The target is a putative RNA methyltransferase from bacteria, possibly just one domain of it.

Target sequence: MYKVAWQLADLKGSELVYDLYTGTGTIANFVAGQAKKVIGLEYVEAAIEDAKVNSSINGISNTEFYAGDMKDLLDDAFLQQHGKPDVVITDPPRAGMHEDVCKMLLKAEPKRIVYVSCNPATQARDLKILSEKYSIVAVQPVDMFPHTMHVENVVSLTIN

Starting binder: DSEKERLNRIIRQMEFLIAFFKVFLKEADDDENAIKMAKEFRRQILINMEERFGLDFEDEKKKLDDMDSEELEELADYLEKILEKLKQ

All structures and binding effects here are computed from models of the interface, and none has been measured.

Up, down or flat: how does the A34L, K36Q, E40K variant affect binding?

Prediction: Down, sharply. On the binder's second helix, Glu40 hydrogen-bonds to the target's Ser135 and the backbone of Ile136. Lys40 does neither, perhaps because its positive tip cannot accept hydrogen bonds. Leu34 adds the target's Ser131 to alanine's contact with Lys128, while position 36 stays clear of the target. The blame cannot be pinned on one replacement.

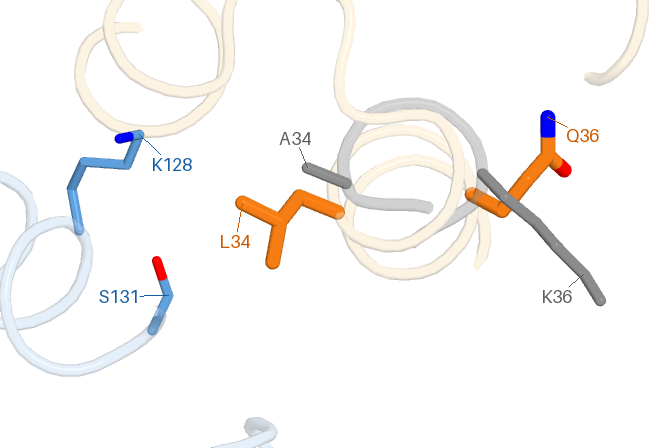
A34L and K36Q near the target's Lys128 and Ser131, with the old binder overlaid on the new pose, old side chains gray, new ones orange and target residues blue. Only one of the repeated predictions is pictured each time, with dashes for its possible hydrogen bonds; the description keeps to bonds found in a majority of the models.

Is the L17H, F24M, E40Y variant affinity-enhancing, affinity-reducing or neutral?

Prediction: Strongly affinity-reducing. Originally, the first helix sets Leu17 against the target's Val139 and Pro141, and Phe24 against its Ala124 and Leu127. These nonpolar contacts are altered along with Glu40's polar ones, and the variant cannot be placed reliably, so its new contacts are unknown.

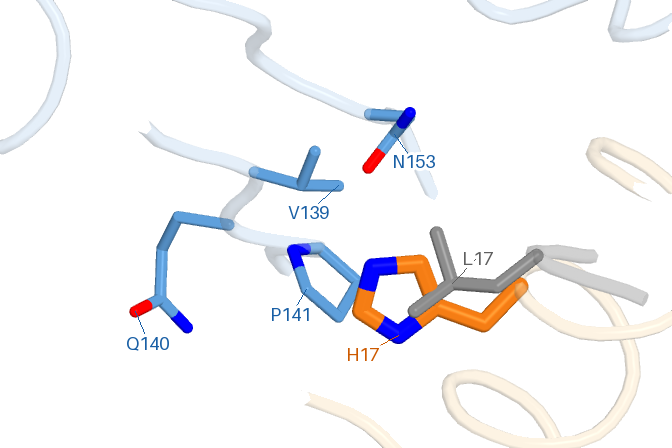
L17H with the target's Val139, Gln140, Pro141 and Asn153.

Would you expect M14A to destabilise the binder–target complex?

Prediction: Yes, the complex is likely destabilised. Met14, on the first helix, rests against the target's Pro141, and alanine appears too short to reach it. Hydrogen bonds from the binder's Glu40 to Ser135 and from its Asn48 to the Val139 backbone also disappear. The starting design remains the best design so far.

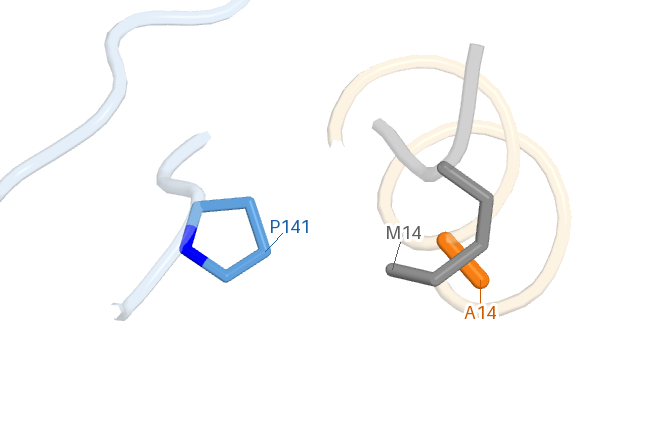
M14A beside the target's Pro141.

Does binding go up, go down or stay flat with A19V, E27R and E40A?

Prediction: Flat. Val19 gains a contact with the target's Pro120, and Arg27 reaches its Arg125 as well as Lys128. Ala40 gives up glutamate's hydrogen bonds and only grazes Ile136. Gains on the first helix may offset that loss, or those bonds may be dispensable. None of these replacements is kept.

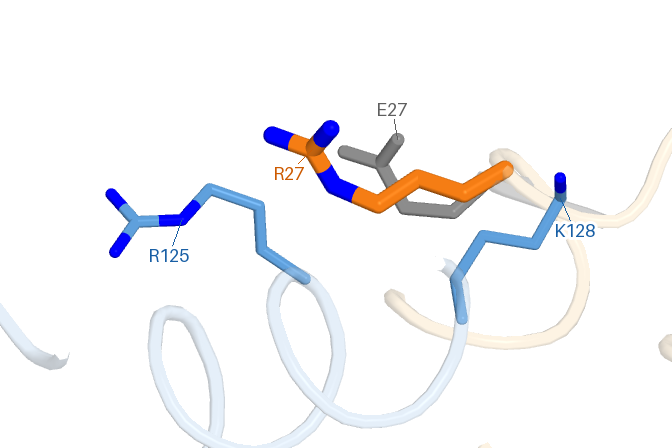
E27R beside the target's Arg125 and Lys128.

How would you classify F20Y: affinity-enhancing, affinity-reducing or neutral?

Prediction: Affinity-enhancing. Phe20, on the first helix, lies against the target's Pro120 and Gln123. Tyrosine keeps those contacts, adds Ala124 and Asn153, and hydrogen-bonds to Gln123, although the binder's Val23 loses touch with Ala121. A ring with a hydroxyl seems well suited to this partly polar patch. This variant becomes the best design so far.

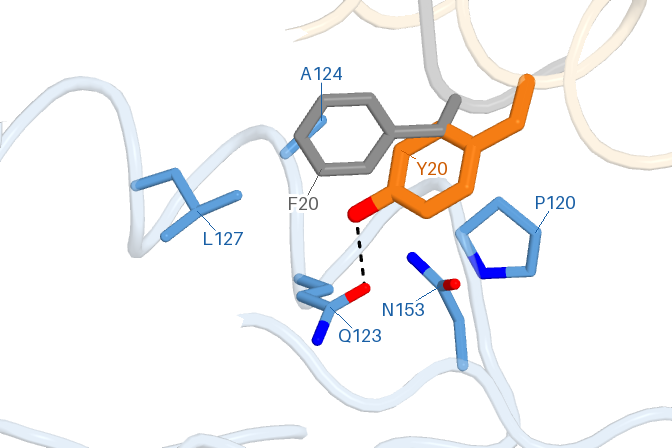
F20Y among the target's Pro120, Gln123, Ala124, Leu127 and Asn153.

Would D77N make the complex less stable?

Prediction: No, stability likely stays about the same. Position 77 sits on the binder's fourth helix, where neither aspartate nor asparagine makes lasting contact with the target. Removing a charge there seems to matter little, and Asp77 stays.

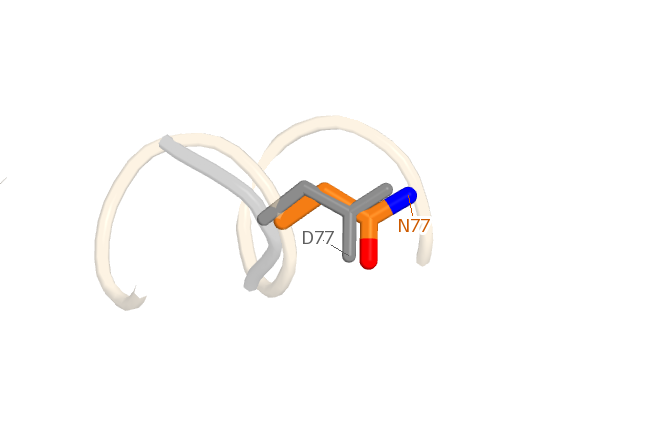
D77N, with no target residue close enough to be drawn.

Up, down or flat: what does E27D do to binding?

Prediction: Down, by a lot. In the best design so far, the first helix's Glu27 meets the target's Ala124 and Arg125 and makes a backbone hydrogen bond with Lys128. Aspartate has the same charge but is one carbon shorter, and it loses all of this. Since the long, positive arginine was tolerated in an earlier combination, reach may matter more than charge.

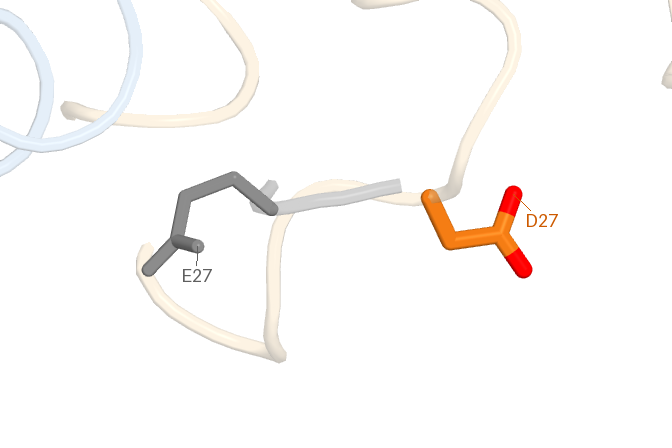
E27D, with the old binder overlaid on the new pose and no target residue near enough to be drawn.

Does L17A count as affinity-enhancing, affinity-reducing or neutral?

Prediction: Affinity-enhancing. Alanine keeps leucine's contact with the target's Pro141 but gives up Val139, and its neighbours rearrange. The binder's Tyr20 trades its hydrogen bond to Gln123 for one to the Ser117 backbone and also meets Asn119. Its Phe16 moves from Pro120 and Asn153 to Met149. A smaller side chain plausibly lets the first helix settle more comfortably. L17A joins F20Y in the best design so far.

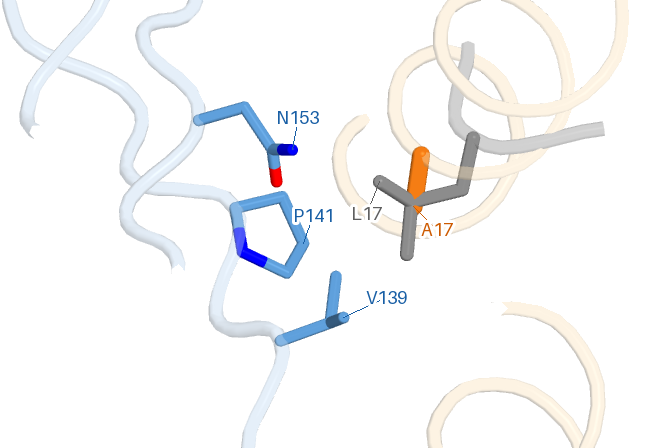
L17A with the target's Val139, Pro141 and Asn153.

Would you expect F24I, D31S and E40Q together to destabilise the complex?

Prediction: Yes, probably severely. Ile24 still meets the target's Ala124 and Leu127 but lacks phenylalanine's contact with Lys128. In the loop between the binder's first two helices, Ser31 only brushes that lysine, which Asp31 rested against. Gln40 preserves glutamate's contacts and hydrogen bonds. The looser hold on Lys128 is a plausible cause, though the replacements are not separated.

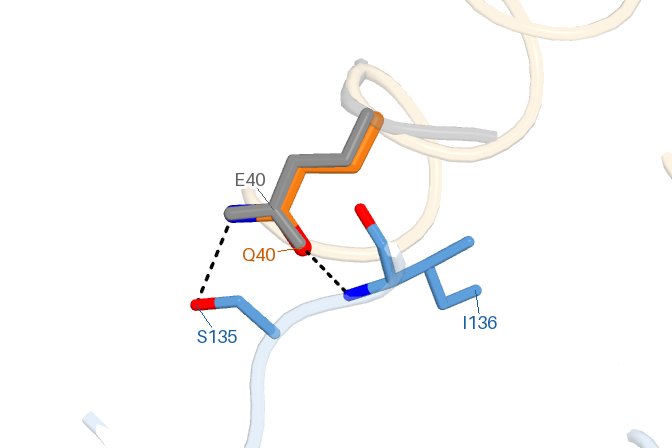
E40Q beside the target's Ser135 and Ile136.

Which way does F41L move binding: up, down or flat?

Prediction: Down, steeply. On the second helix, leucine touches the target's Ile136 and Val139 just as phenylalanine does, so the local contacts do not explain the drop. Elsewhere, the binder's Ala17 leaves Pro141, Tyr20 loses its bond to the Ser117 backbone, and Phe16 shifts. Leucine's branched shape may disturb how the first helix sits.

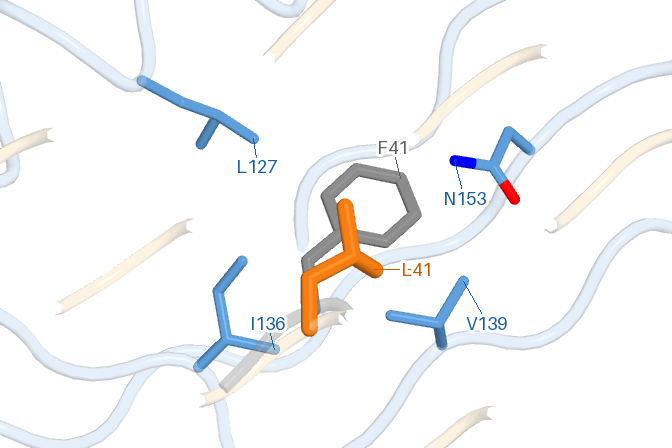
F41L with the target's Leu127, Ile136, Val139 and Asn153.

Is V23K affinity-enhancing, affinity-reducing or neutral toward the target?

Prediction: Affinity-reducing. Both valine and lysine touch the target's Pro120 from the first helix, and the variant even gains a salt bridge between the binder's Arg9 and the target's Asp143. The contacts offer no clear reason, though a charged side chain may be a poor partner for the nonpolar proline ring.

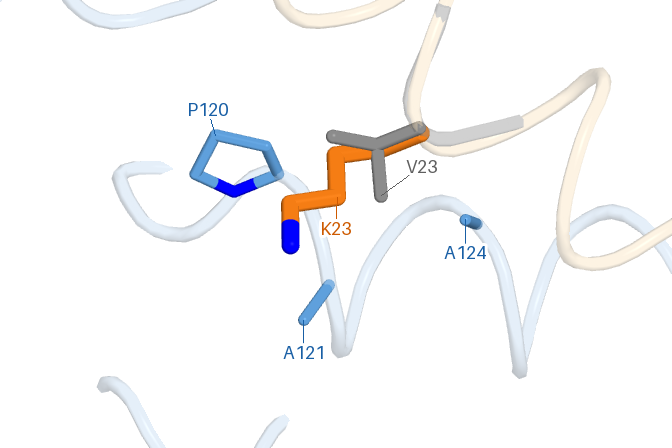
V23K near the target's Pro120, Ala121 and Ala124.

Would the F24L, N33T, E40K variant destabilise the complex?

Prediction: Yes, and likely by a wide margin. The replacements remove the ring that spans the target's Ala124, Leu127 and Lys128, alter the asparagine against its Ser131, and reverse the charge facing its Ser135 and Ile136. No dependable binding pose emerges, so the individual effects are unknown.

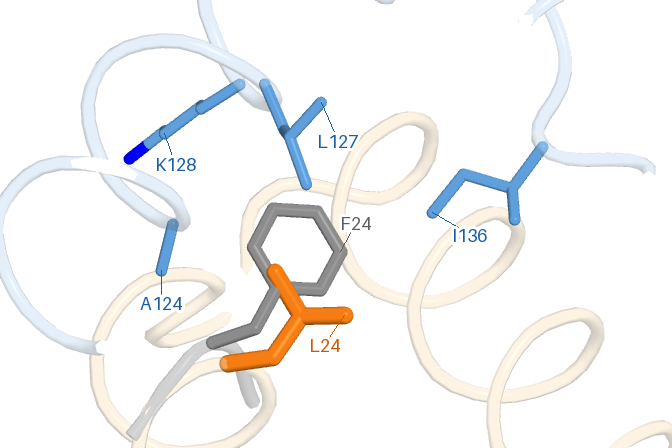
F24L with the target's Ala124, Leu127, Lys128 and Ile136.

Up, down or flat: how does binding respond to E27L, A28E and N33H?

Prediction: Far down. Leu27 keeps the target's Ala124 and the backbone bond with Lys128, but no longer lies against Arg125 or Lys128. Glu28 loses alanine's faint touch on Lys128, while His33 adds Glu132 to the Ser131 contact. The binder's Tyr20 also lets go of Ser117 and Asn119. New contacts from its Arg9 and Gln13 to Asp143 apparently do not compensate.

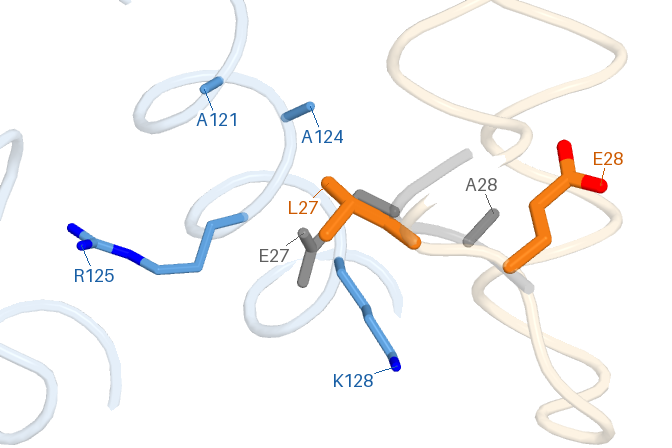
E27L and A28E near the target's Ala121, Ala124, Arg125 and Lys128.

Would you class F41M as affinity-enhancing, affinity-reducing or neutral?

Prediction: Neutral. Methionine keeps phenylalanine's contacts with the target's Ile136 and Val139, without the rearrangements seen with leucine. Its flexible, unbranched chain may adapt to the space more easily. With no clear gain, the best design so far retains Phe41.

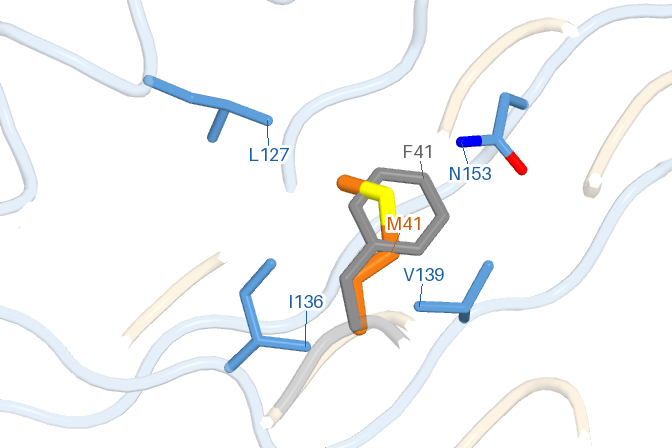
F41M with the target's Leu127, Ile136, Val139 and Asn153.

Would you expect D31L to leave the complex less stable?

Prediction: Yes, likely much less stable. The loop residue Asp31 sits against the target's Lys128, where opposite charges should attract. Leucine offers no such attraction and loses the contact. The binder's Ala34 also loses its backbone hydrogen bond with Ser131, and its Phe16 leaves Met149.

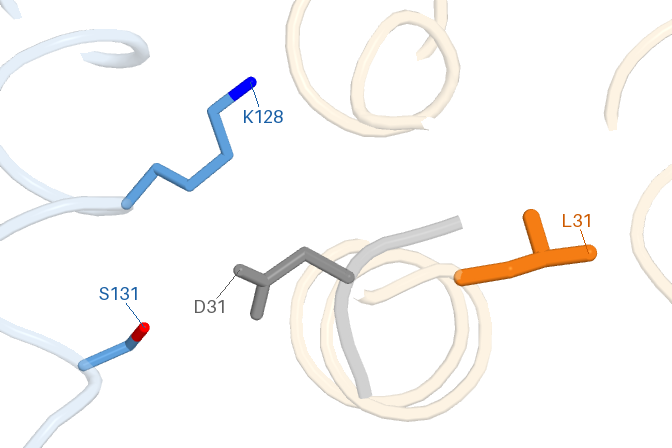
D31L near the target's Lys128 and Ser131.

Is binding up, down or flat with E40W?

Prediction: Down, heavily. Glu40 hydrogen-bonds along the target strand at Ser135 and Ile136, and with tryptophan there the binder finds no convincing placement. Alanine was tolerated in combination, so the large ring's bulk may matter more than the missing hydrogen bonds.

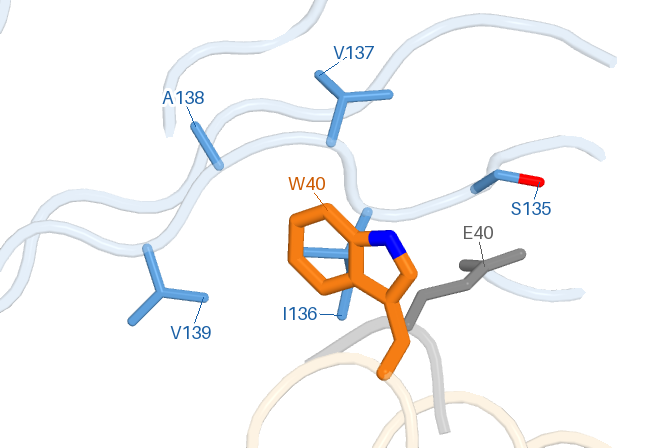
E40W beside the target's Ser135, Ile136, Val137, Ala138 and Val139.

Is the M14W, F16V, F41M variant affinity-enhancing, affinity-reducing or neutral?

Prediction: Affinity-enhancing. Met14 by now only skims the target's Pro141, whereas Trp14 spreads across Val139, Gln140 and Pro141. Val16 keeps Val151 but releases Met149, and Met41 holds Ile136 and Val139. The binder's Gln13 gains Val151, while its Asn48 loses a hydrogen bond to the Val139 backbone. F41M was neutral alone, so the gain probably involves position 14 or 16, with tryptophan's broad surface an appealing but unproven explanation. All three replacements are kept.

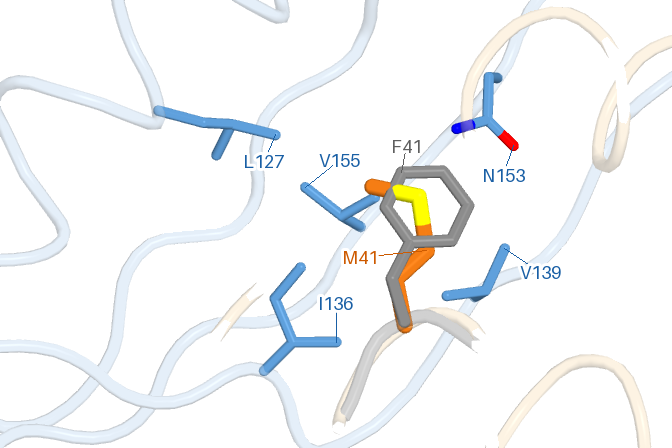
F41M with the target's Leu127, Ile136, Val139, Asn153 and Val155.

That variant is the best design overall. It differs from the start by M14W, F16V, L17A, F20Y and F41M, has a confidently modelled interface, and is predicted to bind far better.

Final binder: DSEKERLNRIIRQWEVAIAYFKVFLKEADDDENAIKMAKEMRRQILINMEERFGLDFEDEKKKLDDMDSEELEELADYLEKILEKLKQ

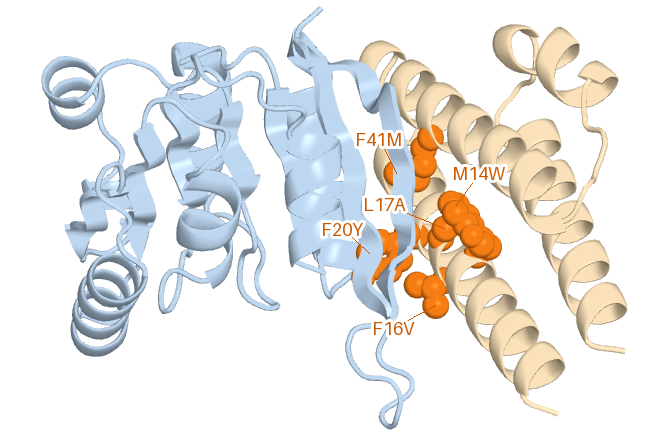
The final complex, with the target pale blue, the binder pale orange and the side chains that differ from the start as orange spheres.

So what does this target want? The predictions favor two binder helices laid across its helical and strand surfaces. On the first, they favor a small alanine at position 17 against the target's Pro141, and a tyrosine at 20 that covers Pro120 and Gln123 while hydrogen-bonding to the backbone of Ser117 and Asn119. Position 14 appears to need more reach than alanine provides, with tryptophan doing well alongside Val16. Valine is preferred to lysine at 23.

Around the target's Lys128, the predictions favor keeping the binder's Phe24, a long side chain such as glutamate at 27, and aspartate at 31. Asp27 and Leu31 are each very costly. Every variant replacing Phe24 also fares badly, although all carry other replacements.

On the second helix, the binder's Met37 and Gln44 contact the target throughout the stretch from Ile136 to Val139 between them, though neither is varied. Position 41 suits phenylalanine or methionine, but not leucine. At 40, glutamate is the best-supported choice for bonding to the target's Ser135 and Ile136. Tryptophan is one to avoid there, and lysine and tyrosine appear only in combinations predicted to bind far worse.